# Shaping a nanobody against an Actinomycetes monooxygenase

A tryptophan sits on a helix of this Actinomycetes monooxygenase, offering a binder a broad, oily surface. Around it lie charged helical residues, a proline-bearing strand and the N-terminal loop.

Target sequence: MTAENGLTAGTPGSPVTFINVFEISADELDAFVGKWEERARLMRDKPGFIDSRMHRARSSDSRFQLVNVSHWESQEAWEAATADPDFSARTRAAREGAKQPVTPNPAVYDVVVELTAP

Starting nanobody: EVQLVESGGGLVQPGGSLTLSCAASGFIFSFYSMAWYRQAPGKKRELVAFITDSNREYYMDSVKGRFTISRDNAKNSVYLQMNSLRAEDTAVYYCAALRLLRFDISWGQGTLVTVSS

Structure prediction before any mutation:
Amino acid sequence: MTAENGLTAGTPGSPVTFINVFEISADELDAFVGKWEERARLMRDKPGFIDSRMHRARSSDSRFQLVNVSHWESQEAWEAATADPDFSARTRAAREGAKQPVTPNPAVYDVVVELTAP
Amino acid sequence: EVQLVESGGGLVQPGGSLTLSCAASGFIFSFYSMAWYRQAPGKKRELVAFITDSNREYYMDSVKGRFTISRDNAKNSVYLQMNSLRAEDTAVYYCAALRLLRFDISWGQGTLVTVSS
Repeated sequence: MTAENGLTAGTPGSPVTFINVFEISADELDAFVGKWEERARLMRDKPGFIDSRMHRARSSDSRFQLVNVSHWESQEAWEAATADPDFSARTRAAREGAKQPVTPNPAVYDVVVELTAP
Repeated sequence: EVQLVESGGGLVQPGGSLTLSCAASGFIFSFYSMAWYRQAPGKKRELVAFITDSNREYYMDSVKGRFTISRDNAKNSVYLQMNSLRAEDTAVYYCAALRLLRFDISWGQGTLVTVSS
């Protein structure tokens, strides 16, 4: 019997939204987004991944220049995916390799109000 | 600094059992999720199981029903009970301390488990 490398979310849960808001210098954006995309592809293949978008501020005057919004089938799916050592190492390397400090502000959220255009 | 010391590895026949232990120090143990990873020769290190600071447990599919993770916050220790061992479970097993929102994994030195037919 061959061992499968995969974590299953242990408890059926509501979908969650992961949001990471970055305080980052405008002149570091392109390099950081490139590294971010590389590691985001690891997450795309994880059980429970739904989608992910990286947003760049339209104005260089904004305090928060990058915002990632991703959706997961459950918090447990996000936790298991985030525990991948390759992902963790790449995330730390990208932040530590920046020429100016990068301050991430990650959290997991529930939707409490949803409105859709008719 | 985080210090993690694994023990309990060894040679066991298929179908056998082992208990791995990990003694932790140098951090506030109750703030961390704790995990076991394993790495077979030539393979990537993979997550086997973790237990959160609120005692939620997670297992990779191939070990569900065979392995049990537990923690004892009074002893700063985490355990992996491995039952019904298979040759495919042969690997170096690593204890890890996790701060997932900080994307931080701290590793132990590993303990070898060999399941030999």

Every complex here is a computed model, and every binding outcome is a prediction, not a measurement. Numbering runs sequentially along each chain, without an antibody scheme.

Each step is compared with the parent sequence, the best design so far. Replacements are dropped unless said to carry forward.

## Step 1: Y58→F

Y58→F leaves predicted affinity about level. In the binder's CDR2 loop, tyrosine grazes target E76, while phenylalanine, lacking the hydroxyl, rests on A80, apparently an even trade.

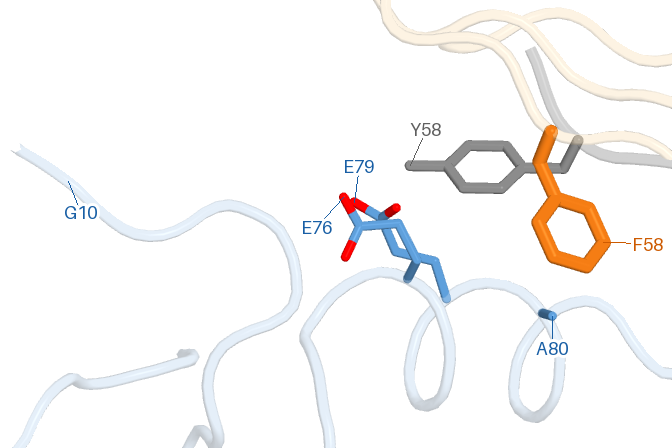
Y58→F, with the old side chain gray, the new one orange, and target E76, E79 and A80 blue. In every panel, a dashed line is a polar contact in that particular model; only those that persist from model to model count as bonds in the text.

## Step 2: I105→K

I105→K comes out far behind in the prediction. The CDR3 isoleucine lies against target S88, and the variant has no reliable placement. Lysine's charge may be costly to shield from water here.

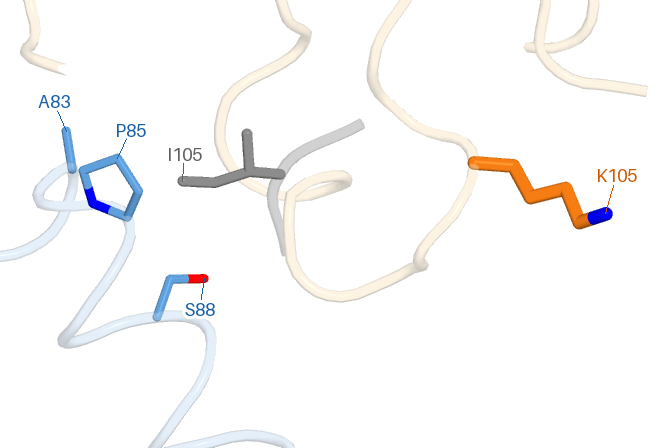
I105→K overlaid on the parent's pose, with target A83, P85 and S88.

## Step 3: S33→R/F103→Q

With S33→R/F103→Q, predicted binding is much weaker. In CDR1, S33 has no stable contact, whereas F103 in CDR3 touches target T82, F87, T91 and P106. The variant's docking is uncertain, and either replacement could be responsible.

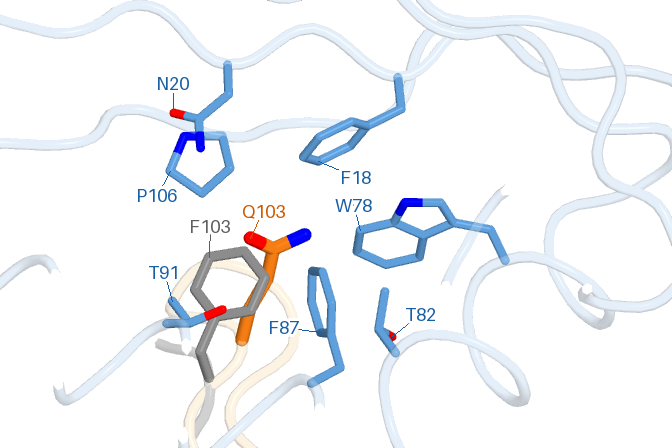
F103→Q among target T82, F87, T91 and P106.

## Step 4: Y58→T/L100→Y/I105→F

Y58→T/L100→Y/I105→F brings a large predicted loss. Binder L100 nestles against target W78, E79, T82 and A83. Rings at 100 and 105 may crowd the helical surface, though there is no dependable model to check.

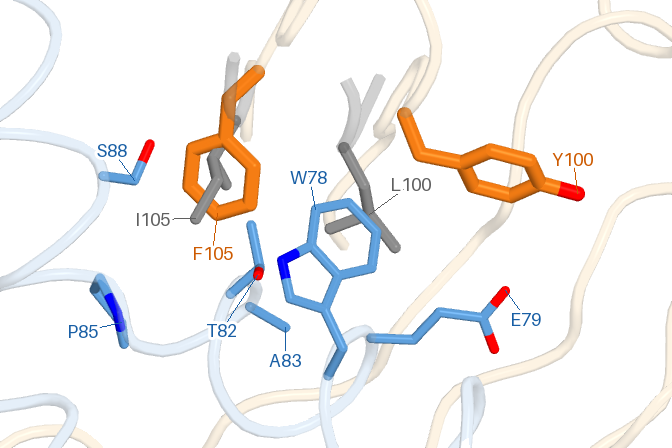
L100→Y/I105→F overlaid on the parent's pose, with target W78, T82 and S88.

## Step 5: D104→V

Predicted affinity is far lower with D104→V. The CDR3 aspartate forms a salt bridge with target R92. Uncharged valine cannot, which plausibly explains why no convincing complex emerges.

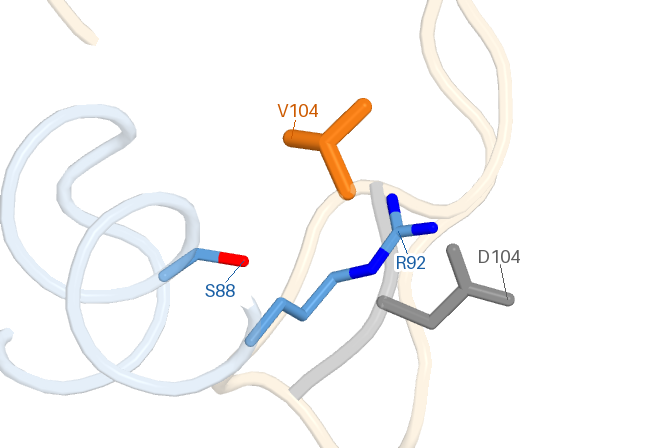
D104→V overlaid on the parent's pose, with target S88 and R92.

## Step 6: F31→S/Y58→H/F103→Q

F31→S/Y58→H/F103→Q comes out ahead in the prediction, and all three carry forward. Binder S31 and H58 only brush target N5 and A80, respectively. Q103 keeps the packing on target T82, F87 and T91 but gives up P106 and a backbone hydrogen bond to S88. The nanobody shifts, and its I105 backbone gains hydrogen bonds to target S88 and R92.

Flexible glutamine may let the loop settle differently, though no replacement earns sole credit. Since step 3 also contains F103→Q, suspicion there now falls on S33→R.

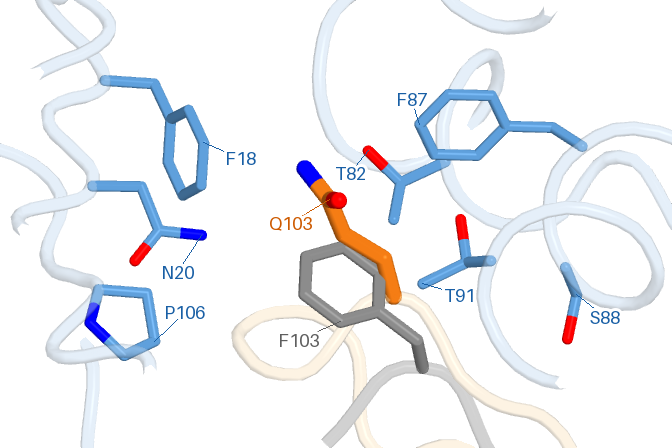
F103→Q with target T82, F87, S88 and T91.

## Step 7: S30→Y/L101→Y/S106→H

S30→Y/L101→Y/S106→H makes predicted binding much weaker. Both serines are peripheral, but L101 in CDR3 fits against target L7, W78, P106 and A107. Tyrosine may be too large or polar for that hydrophobic patch, although the variant's position is unresolved.

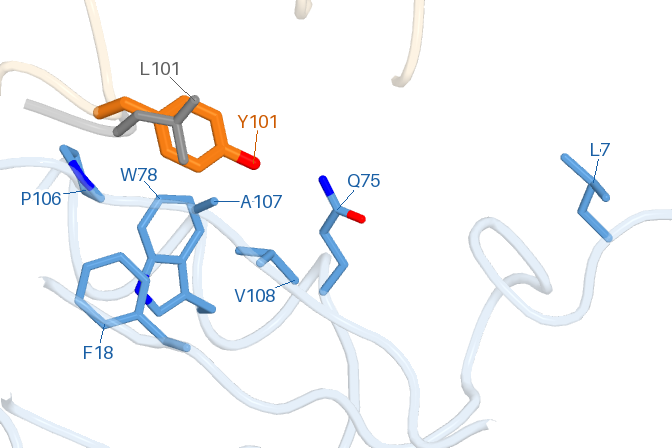
L101→Y near target L7, W78 and P106.

## Step 8: D53→K/L101→F/I105→D

D53→K/L101→F/I105→D falls far behind in the prediction. Lysine should relieve the repulsion between binder D53 and target E4, yet no credible docking results. Extra bulk at 101 or charge at 105, echoing step 2, could outweigh that relief.

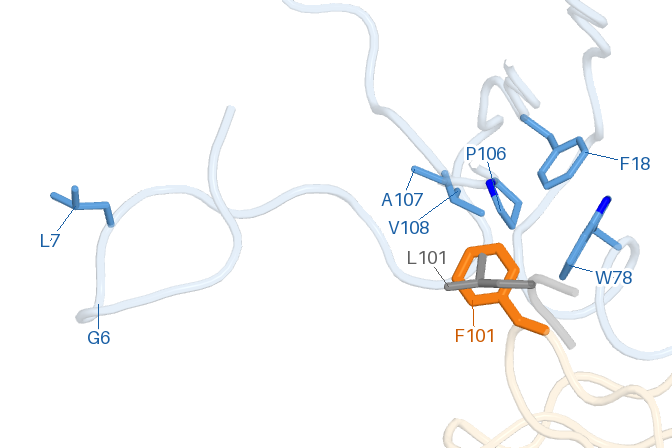
L101→F near target F18, W78 and P106.

## Step 9: S54→H/L101→W

For S54→H/L101→W, the predicted loss is large. Binder S54 only skims target T2 and E4, so fitting tryptophan into leucine's space seems the likelier problem. The modelled complex is too uncertain to confirm it.

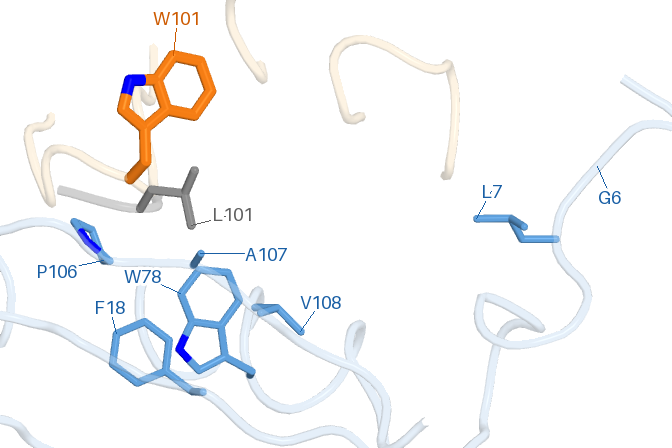
L101→W near target L7, F18 and W78.

## Step 10: R56→L/R102→W/D104→L

R56→L/R102→W/D104→L sharply lowers predicted affinity. In the parent sequence, R56 and D104 pair with target E79 and R92, and R102 hydrogen-bonds to the target's P104 backbone. Leucines cannot keep either salt bridge, and the variant finds no clear seat.

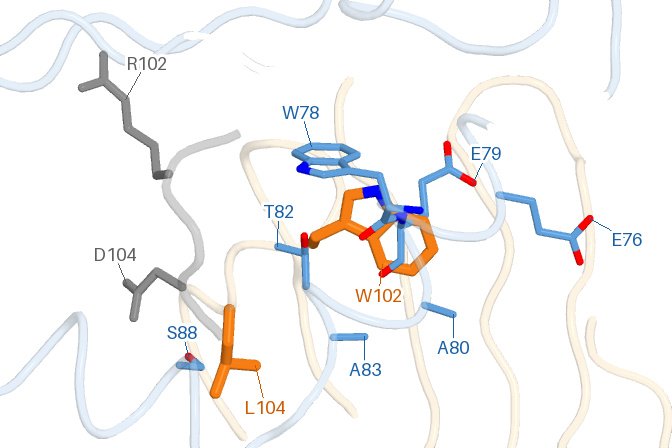
R102→W/D104→L overlaid on the parent's pose, with target W78, E79 and S88.

## Step 11: D53→N/S54→V/L100→V

Predicted binding is far weaker with D53→N/S54→V/L100→V. In CDR2, N53 hydrogen-bonds to the target's L7 backbone and V54 meets target A9. However, the shorter V100 loses target T82, as does binder Q103, and the R56 salt bridge and I105's bond to target R92 disappear. The new contacts seem a poor exchange for that hold on the helices.

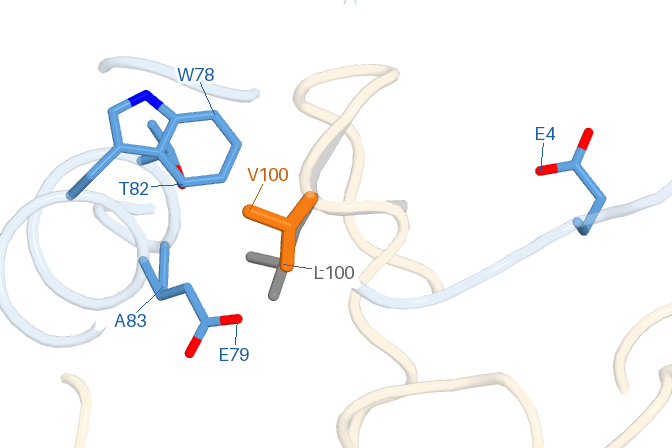
L100→V beside target W78, E79 and T82.

## Step 12: D53→H

D53→H is roughly a tie in the prediction. Histidine removes a negative charge near target E4, hydrogen-bonds to its backbone and adds contact with T2. These contacts do not explain the lack of gain.

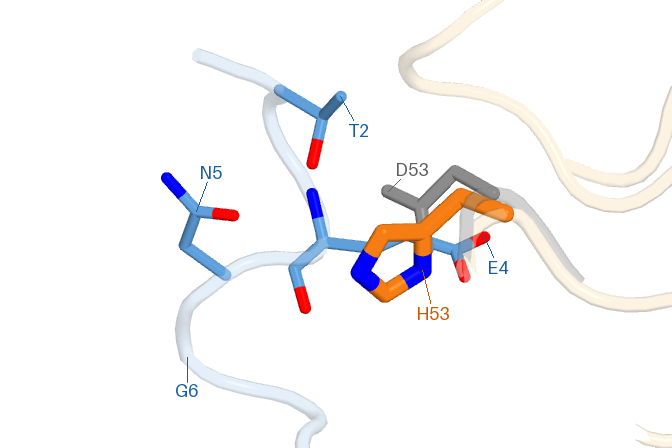
D53→H beside target T2, E4 and N5.

## Step 13: L101→E

L101→E gives lower predicted affinity. Of leucine's partners on the target, glutamate keeps only P106. The nanobody shifts, bringing its F50 and L98 onto target A83 while Q103 leaves target T91. A carboxylate probably suits the oily W78 patch poorly.

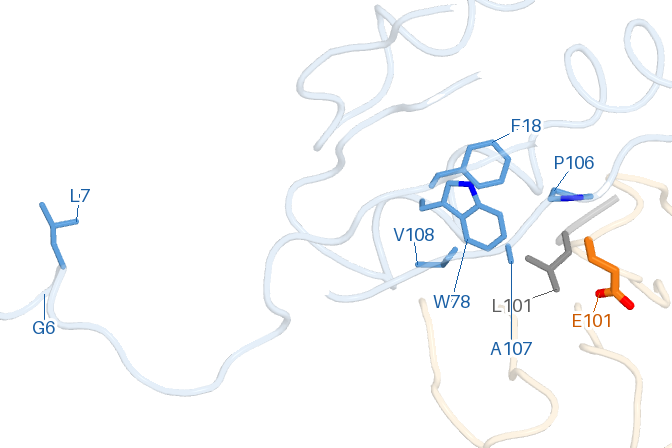
L101→E with target L7, W78 and P106.

## Step 14: R56→I/L101→Y

R56→I/L101→Y lands far behind in the prediction. It removes the charge that pairs with target E79 and again enlarges the side chain facing W78. With no trustworthy complex, either or both may be at fault.

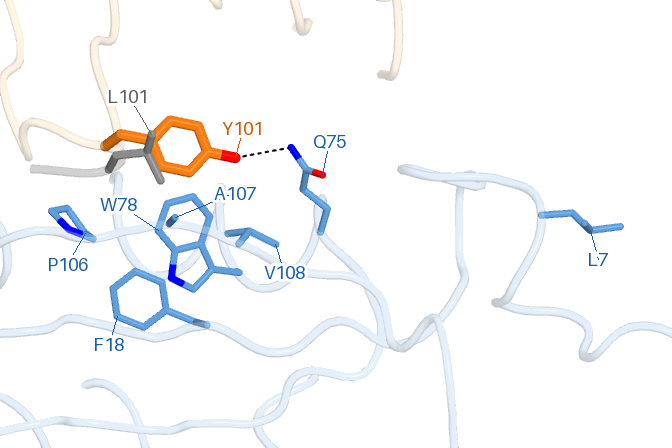
L101→Y with target F18, W78 and A107.

## Step 15: R102→Y

R102→Y yields a predicted gain and carries forward. This CDR3 position gives up its hydrogen bond to the target's P104 backbone, but now lies against both P104 and P106, while its own backbone bonds to target R95. Aromatic rings pack well on prolines, a likely source of the benefit.

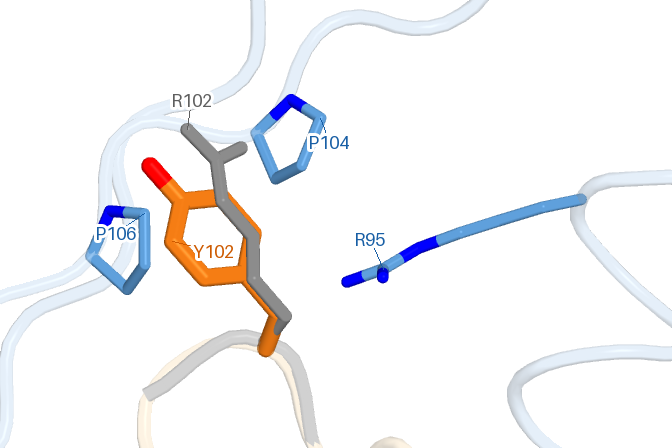
R102→Y with target R95, P104 and P106.

## Step 16: Y102→F/D104→S

Predicted affinity drops steeply with Y102→F/D104→S. The variant cannot be placed reliably. Phenylalanine keeps the ring, whereas serine forfeits the salt bridge to target R92, so step 5 makes position 104 the stronger suspect.

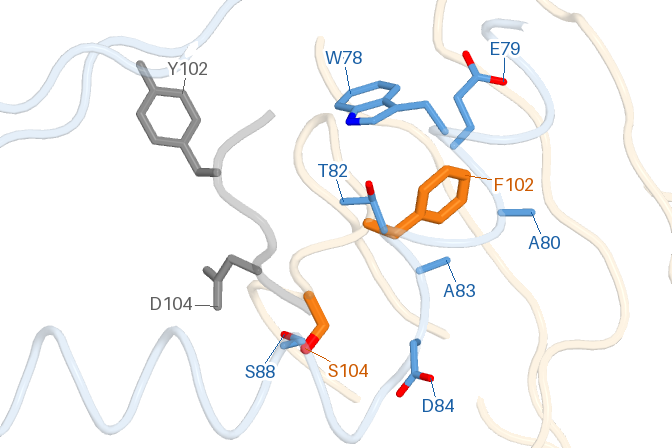
Y102→F/D104→S overlaid on the parent's pose, with target W78, T82 and S88.

## Step 17: S31→R/S33→Y

With S31→R/S33→Y, predicted binding is stronger, and both carry forward. Neither CDR1 serine has a lasting contact in the parent sequence. Now R31 rests on target A3 and shares a backbone-to-backbone hydrogen bond with E4, while Y33 spans target N5 and E79, hydrogen-bonding to the latter.

Other binder residues join in: Y32 touches target E4, R99 forms a salt bridge with it, and the L98 backbone bonds to target N5. This grip on the N-terminal loop appears to outweigh losing F50's contact with target A80 and Y102's bond to target R95.

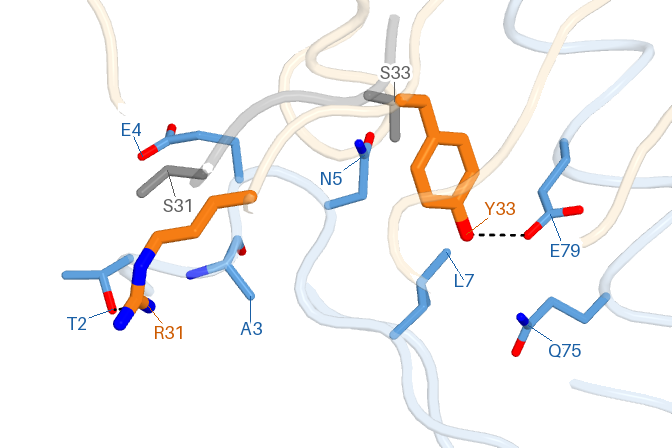
S31→R/S33→Y with target A3, E4, N5 and E79.

## Step 18: R31→K/L98→I/R99→K

R31→K/L98→I/R99→K comes out behind in the prediction. K31 touches target A3 and E4 but lacks the backbone bond, I98 loses the bond to target N5, and K99 misses the salt bridge to target E4. Binder L101 regains target L7, apparently too little compensation. Charge is unchanged, suggesting that shape and reach matter along this loop.

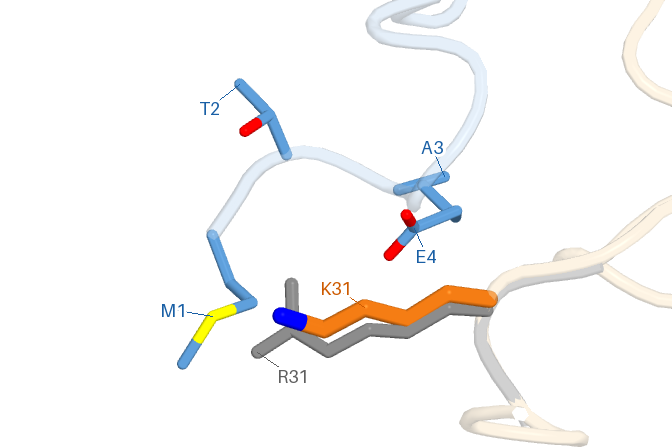
R31→K beside target T2, A3 and E4.

## The resulting design

The best design is that of step 17, far ahead of the start in the prediction and with a confidently modelled interface. Relative to the start, it carries F31→R/S33→Y/Y58→H/R102→Y/F103→Q.

Final nanobody: EVQLVESGGGLVQPGGSLTLSCAASGFIFSRYYMAWYRQAPGKKRELVAFITDSNREHYMDSVKGRFTISRDNAKNSVYLQMNSLRAEDTAVYYCAALRLLYQDISWGQGTLVTVSS

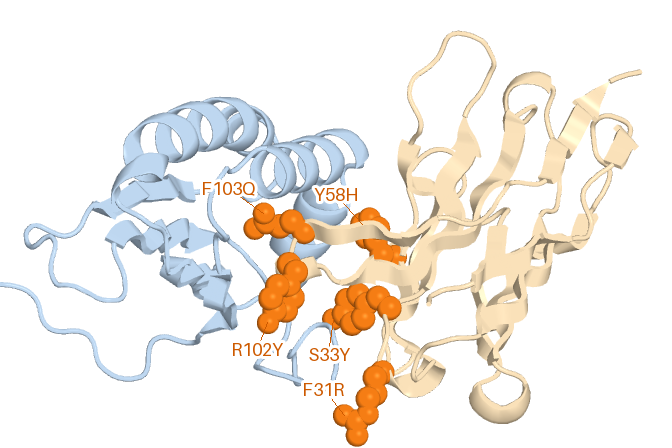
The final complex, with the target pale blue, the binder pale orange and side chains that differ from the start as orange spheres.

## What this target wants

The predictions favor an interface carried by CDR3: leucines at 100 and 101 against target W78, tyrosine at 102 on the strand's prolines, aspartate at 104 for target R92, and isoleucine at 105 beside target S88. Glutamine fits at 103.

They also favor arginines at 31 and 99 along the target's N-terminal loop, with binder Y33 and R56 engaging target E79. Framework residues Y37, K44 and W107 contact target A83, P85 and D86, but their importance is untested.

Predicted binding suffers when 101 or 105 becomes charged or 104 loses its acid. Aromatic rings at 100, 101 or 105, valine at 100 and hydrophobic replacements at 56 also look worth avoiding, though that evidence comes only from combined replacements.